# Mutating a minibinder against a Panacea domain-containing protein

The target is a Panacea domain-containing protein from Gammaproteobacteria.

Target sequence: MVSLNKRFSFNEDKAIETIVYVASKAPIPDVYHLAKICYFADLLHMQRFGRPIFGDVYIKMENGPVPSKIYNLFKAVRDFSDHKLVSEFSVQGRTTIKALRDYDEDEFSASDLICLNESIETHGTKTFKQLKDESHDSAWESAQDNREIEYVEMIKTLPNGEDLIRHLSYC

Starting binder: SLEELIKELYEVRSEFRAIFELEEYSEEDIEKLKEIIERLEKLIKQFEAVGGEDKVVRYRITFAKQMIEKIKEILEEAQ

Co-folded model of the target and the binder:
Amino acid sequence: MVSLNKRFSFNEDKAIETIVYVASKAPIPDVYHLAKICYFADLLHMQRFGRPIFGDVYIKMENGPVPSKIYNLFKAVRDFSDHKLVSEFSVQGRTTIKALRDYDEDEFSASDLICLNESIETHGTKTFKQLKDESHDSAWESAQDNREIEYVEMIKTLPNGEDLIRHLSYC
Amino acid sequence: SLEELIKELYEVRSEFRAIFELEEYSEEDIEKLKEIIERLEKLIKQFEAVGGEDKVVRYRITFAKQMIEKIKEILEEAQ
């Protein structure tokens, strides 16, 4: 099977929009909740629709999977490394994200918003410890520290994981 | 020139980031942050004079304003 990570390309415009959306909608709009909301939304979207939302690269970190490209966008604003992104959202303190504009629905499919909203509802008020414990799943365990978590391992955590892997093997 | 203003903005950003990354701020660091605000405010006026509606200029004005807001947050916490 060709690596699934090569099949899914990162959608930067949607990722920026997701940061704005989550910062506007989540009850605790910090970078840690953003990271876990995105992770679990991607799991739901793969389970229900057969592909991830963002095409991000998830990295095994001590506190759970991190969508590394979305995290890089956050850091670019936090660190004042990108003069354009600071118009989209800001970082208060070290971790809290504040949207500076309304999100654009045209950047999302209906399935994207369904999964993002469900993830926000399910995980948005959880504590750091709850999210850490829940995201230390078999996909996270499968990777080496600070290395990429393979999409095939993320799919194996899903109730329909074997069927989905079989389907993707024939494409 | 616009190019000279952009160059100065990034020099000021570099000076700000060098302080921003510290765990604790000395009295000298706090004074430098106040001076950086003044330099950023001057740059904003200079950018506005060059052509405040140009996208290149507007992005840099917003960038400078966001740095000023961050510095003010730091100064309030240092009290």
């Amino acid at each position: 099977m060709v690596s699934l990570n090569k099949r899914f390309s990162f959608n930067e415009d949607k990722a920026i929009e997701t940061i704005v959306y989550v910062a506007s909608k989540a009850p605790i709009p910090d970078v840690y909740h953003l990271a876990k909301i995105c992770y679990f939304a991607d799991l739901l979207h793969m389970q229900r629709f057969g592909r991830p939302i963002f095409g991000d690269v998830y990295i095994k970190m001590e506190n759970g999977p991190v969508p590394s490209k979305i995290y890089n966008l956050f850091k670019a604003v936090r660190d004042f490394s990108d003069h354009k992104l600071v118009s989209e959202f800001s970082v208060q303190g070290r971790t809290t994200i504040k949207a500076l504009r309304d999100y654009d629905e045209d950047e999302f499919s209906a399935s994207d918003l369904i999964c993002l909203n469900e993830s926000i509802e399910t995980h948005g008020t959880k504590t750091f410890k709850q999210l850490k414990d829940e995201s230390h799943d078999s996909a996270w365990e499968s990777a080496q520290d600070n290395r990429e978590i393979e999409y095939v391992e993320m799919i194996k955590t899903l109730p329909n994981g074997e069927d989905l892997i079989r389907h993707l093997s024939y494409c | 020139s616009l190019e000279e203003l952009i160059k100065e903005l990034y020099e000021v950003r570099s000076e700000f980031r060098a302080i921003f990354e510290l765990e604790e701020y000395s009295e000298e660091d706090i004074e430098k942050l106040k001076e950086i605000i003044e330099r950023l405010e001057k740059l904003i006026k200079q950018f506005e004079a060059v052509g405040g509606e140009d996208k290149v200029v507007r992005y840099r004005i917003t960038f400078a304003k966001q740095m000023i807001e961050k510095i003010k947050e730091i100064l309030e916490e240092a009290q």

Every structure and binding outcome here is a computed prediction, and nothing has been measured.

1. Does F16K+Q66L+E73Q raise, lower or preserve binding compared with the starting design, our first baseline? It lowers predicted binding sharply. In the baseline, F16 on the binder's first helix rests against the target's F80. On the third helix, Q66 lies against target V86, and E73 hydrogen-bonds to the backbone of target G93. The variant cannot be placed reliably on the target. Putting a charged lysine beside an aromatic ring is a plausible cause, but the mutations come together, so none can be singled out.

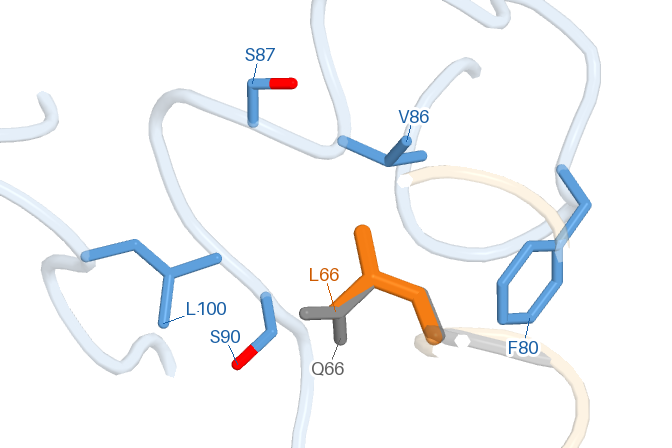
Q66L near target F80, V86 and S87, with the variant laid onto the baseline's pose, the old side chain in gray, the new one in orange and target residues in blue. Dashes in these pictures mark polar contacts in a single prediction; the text counts only contacts that most of the models share.

2. Is Y25E+R60S+F63W worse at binding than the baseline? Yes, it is predicted to be worse. The binder's loop residue Y25 only grazes target R94, and E25 has no steady partner. On the third helix, R60 lies against target H83 and hydrogen-bonds to it, whereas the short serine hardly reaches it. W63 keeps the contacts F63 makes with target F80, H83 and V86, and adds D82. Some contacts form elsewhere, but the binder's T62, Q66 and E73 lose theirs, which suggests that the third helix sits less well.

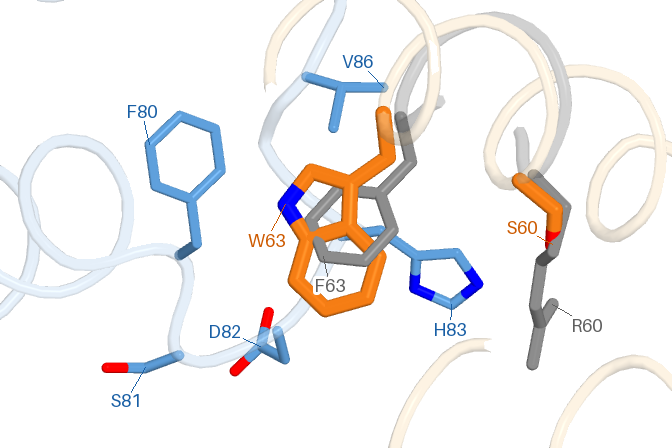
F63W and R60S beside target F80, S81, D82, H83 and V86.

3. True or false: Y59F binds less tightly than the baseline? True, its predicted binding is far weaker. Y59, on the third helix, leans on the target's H83 and K84. Without its hydroxyl, the binder shifts, and F59 meets a different patch that includes target R48, F49 and L164. The binder's R17, R60 and T62 lose contacts too. No hydrogen bond from Y59 to the target is evident, so the contacts don't explain why the hydroxyl matters.

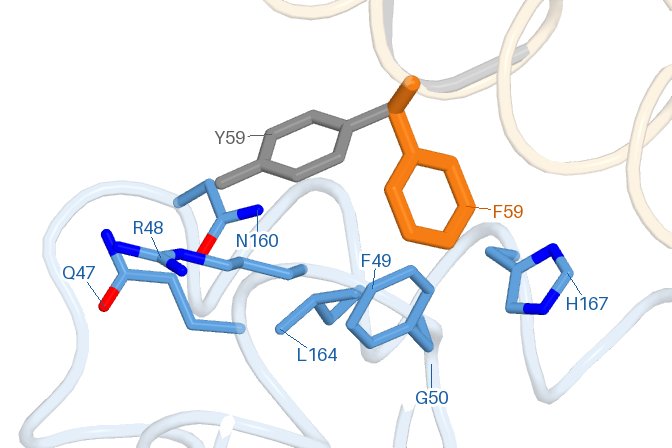
Y59F near target R48, F49, G50, L164 and H167, with the old binder laid onto the new pose.

4. Would you keep E21N or drop it? Keep it: predicted binding improves, and this becomes the baseline. Position 21 sits in the loop after the binder's first helix, and neither side chain holds a steady target contact here. The binder's R17 also stops packing against target D79. Removing a negative charge in the neighborhood of that aspartate might ease repulsion, but the contacts alone don't account for the gain.

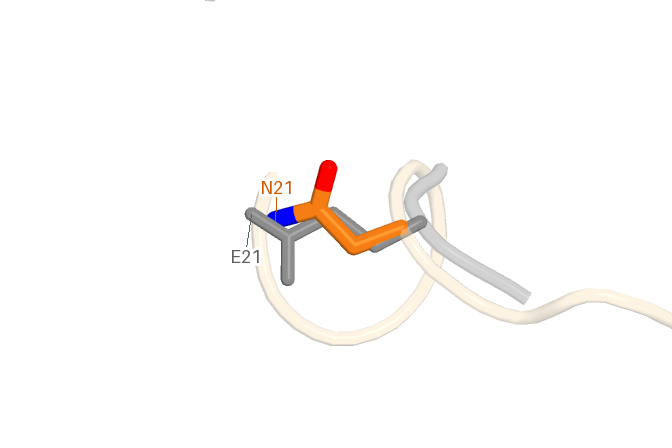
E21N, with no target residue close enough to be drawn.

5. Does Y10A+F20W+F63Y damage binding? It does, and the predicted loss is large. On the baseline's first helix, Y10 hydrogen-bonds to target H83, while F20 brushes target R78, D79 and R94. The binder's F63 nestles among target F80, H83 and V86. The variant has no dependable bound arrangement. Alanine cannot supply tyrosine's hydrogen bond, tryptophan adds bulk, and Y63 brings a hydroxyl to a largely nonpolar contact. Any of these could contribute.

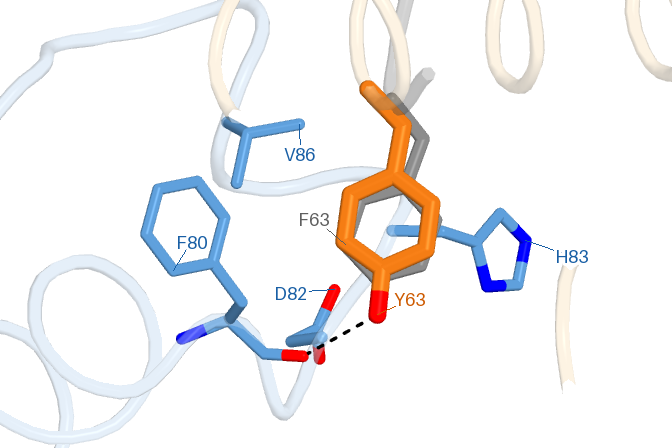
F63Y with target F80, D82, H83 and V86.

6. Is R60Y a stronger binder? No, it is predicted to bind about as well, so the baseline keeps its arginine. Tyrosine gives up the hydrogen bond to target H83 but still lies against that residue. Either the bond adds little, or an aromatic ring next to the histidine makes up for it.

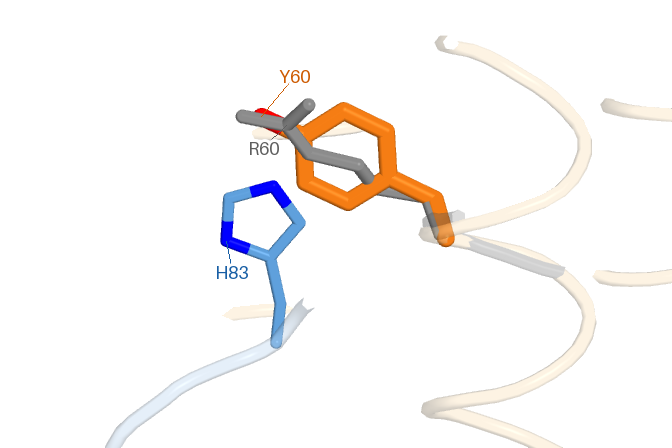
R60Y beside target H83.

7. Does F63I raise, lower or preserve binding? It lowers it greatly in the prediction. F63 spans the target's F80, H83 and V86, and with isoleucine there the binder finds no convincing placement. Both side chains are hydrophobic, so greasiness alone seems insufficient. The broad, flat ring probably fills this spot in a way that a shorter, branched side chain cannot.

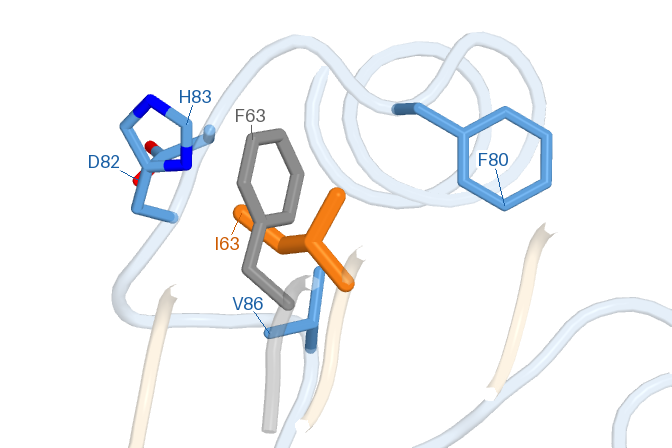
F63I with target F80, D82, H83 and V86.

8. Is V56E worse at binding than the baseline? No, it is predicted to be better, and it joins E21N in the new baseline. V56, on the third helix, has no lasting contact with the target. Glutamate is longer and negatively charged, and it forms a salt bridge with target K84, the likeliest source of the gain. The binder's F20 also settles against target F80.

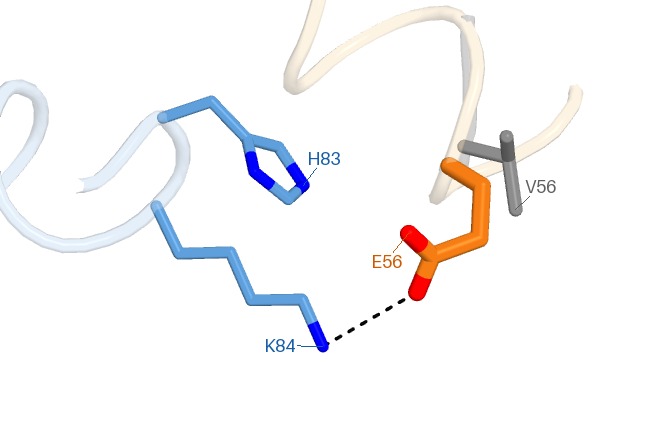
V56E beside target H83 and K84.

9. True or false: R13F binds less tightly than the baseline? True, and by a wide predicted margin. R13, on the first helix, lies along target F80 and hydrogen-bonds to its backbone. With phenylalanine, the binder's position on the target becomes uncertain. A ring could offer packing but cannot donate that bond, so this spot seems to suit arginine's flexible stem and polar tip.

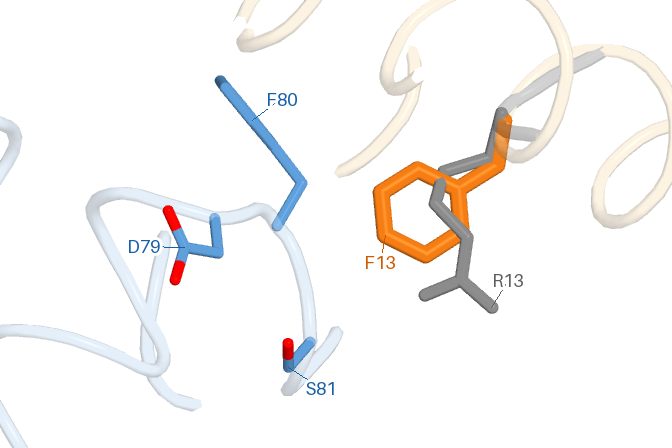
R13F near target D79, F80 and S81, with the variant laid onto the baseline's pose.

10. Would you keep Y59S or drop it? Drop it, because computed binding suffers badly. Y59 rests on target K84 in this baseline, whereas serine only skims target H83 and V86. A few contacts appear elsewhere, but the binder loses E56's salt bridge, along with R13's packing against target F80 and T62's against target S87. Tyrosine may help hold the target's lysine in place. Taken with Y59F, this suggests that neither a ring alone nor a small hydroxyl-bearing side chain can replace it.

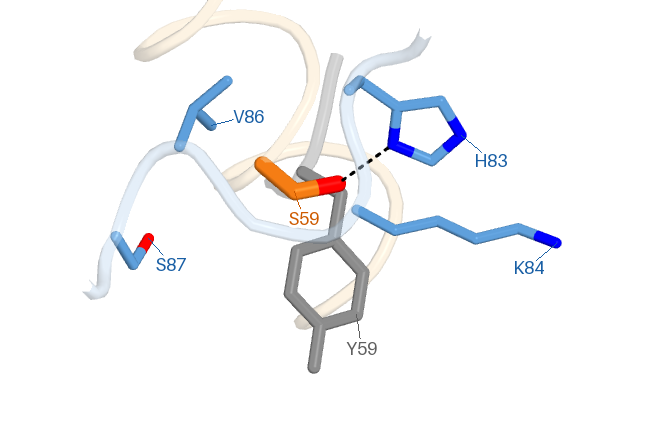
Y59S with target H83, K84, V86 and S87.

11. Does R13E+R60T+E73N damage binding? It does: predicted binding falls steeply. In the baseline, the binder's R13 hydrogen-bonds to the backbone of target F80, its R60 to target H83, and its E73 to the backbone of target G93. The variant yields no trustworthy complex. Every replacement is shorter, and R13E also puts a negative charge near target D79. Lost reach and repulsion are both plausible, and this round cannot separate them.

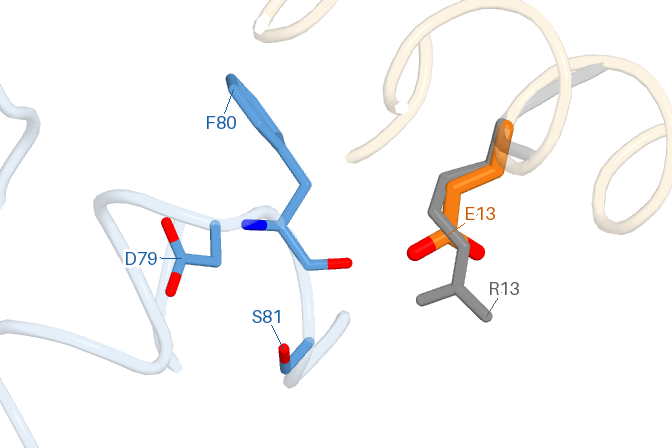
R13E near target D79, F80 and S81, with the variant overlaid on the baseline's pose.

12. Is F16W a stronger binder? No, it is predicted to be much weaker. Tryptophan still meets target F80, as phenylalanine does, but the binder's F20, one helical turn away, loses its own contact with that ring. The larger side chain may crowd a close fit, although the visible change is modest for so large a drop.

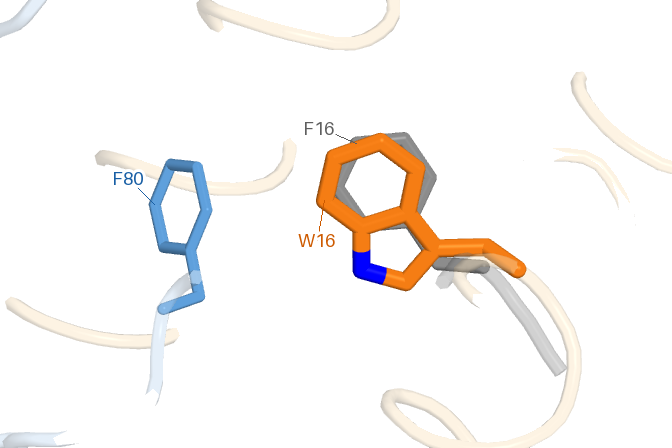
F16W beside target F80.

13. Does K70T raise, lower or preserve binding? It lowers modelled binding severely. K70, on the third helix, runs along target F80 and hydrogen-bonds to the backbone of target V91 and G93. Threonine still touches the ring but loses those bonds, presumably because it is too short. The binder's F20 also trades target F80 for R94, and its N21 loses a hydrogen bond that it makes to target R94 in this baseline.

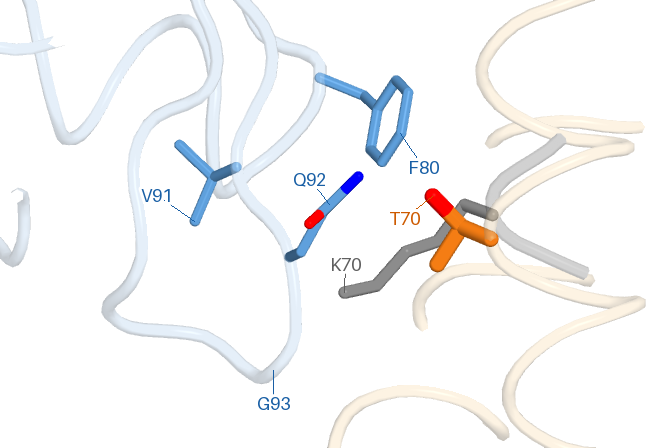
K70T with target F80, V91, Q92 and G93.

14. Is F20L+R60Y+E69L worse at binding than the baseline? No, its predicted binding is better, and all three mutations are carried forward. L20 covers target D79 and F80 just as F20 does. Y60 stays against target H83 without arginine's hydrogen bond. Position 69, on the third helix, has no steady target contact before or after. R60Y alone was neutral on an earlier baseline, which hints that the leucines matter, perhaps through fit or helix stability. The contacts don't settle the question.

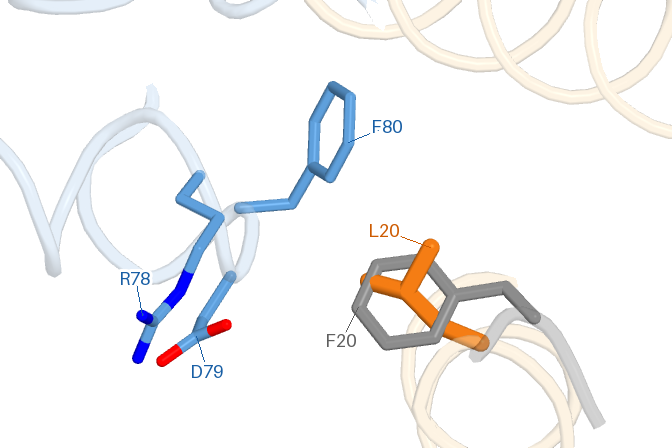
F20L beside target R78, D79 and F80.

15. True or false: R17A binds less tightly than the baseline? False: predicted binding is roughly equal, and the baseline stays as it is. R17, on the first helix, hydrogen-bonds to the backbone of target D79, while alanine makes no stable contact. The binder's R13 picks up a bond to that same backbone as it stops packing against target F80, which may compensate.

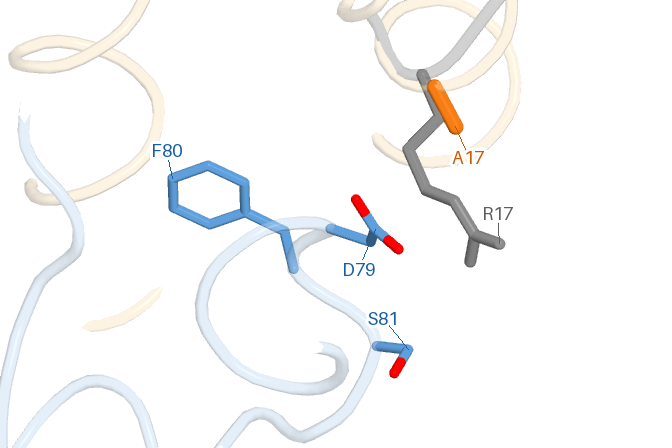
R17A with target D79, F80 and S81.

The best design overall comes from round 14. It carries F20L+E21N+V56E+R60Y+E69L and is predicted to bind far better than the start, with a confidently modelled interface.

Final binder: SLEELIKELYEVRSEFRAILNLEEYSEEDIEKLKEIIERLEKLIKQFEAVGGEDKEVRYYITFAKQMILKIKEILEEAQ

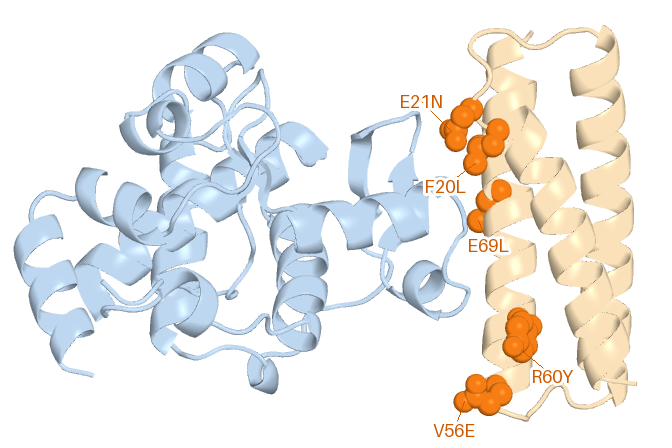
The whole final complex, with the target in pale blue, the binder in pale orange and the side chains that differ from the start as orange spheres.

What does this target want from a binder? The predictions favor a close fit around the target's F80, supplied by the binder's R13, F16, L20, F63, M67 and K70. Phenylalanine is the best side chain tried at binder positions 16 and 63. At 13 and 70, the preference is for long hydrogen-bond donors that can lie along the target's ring and still reach its backbone.

Around the target's H83 and K84, the predictions favor tyrosine at binder position 59, a salt-bridging glutamate at 56, and either arginine or tyrosine at 60. The binder's T62, Q66 and E73 extend the interface to target S87, V86 and G93 respectively, though none is tested alone. Asparagine is preferred to glutamate at binder position 21, where it hydrogen-bonds to target D79 in the final design, and position 17 tolerates alanine.

The binder changes to avoid are tryptophan at 16, isoleucine at 63, phenylalanine at 13, threonine at 70, and phenylalanine or serine at 59. Several of these look conservative, yet each alone causes a large predicted loss.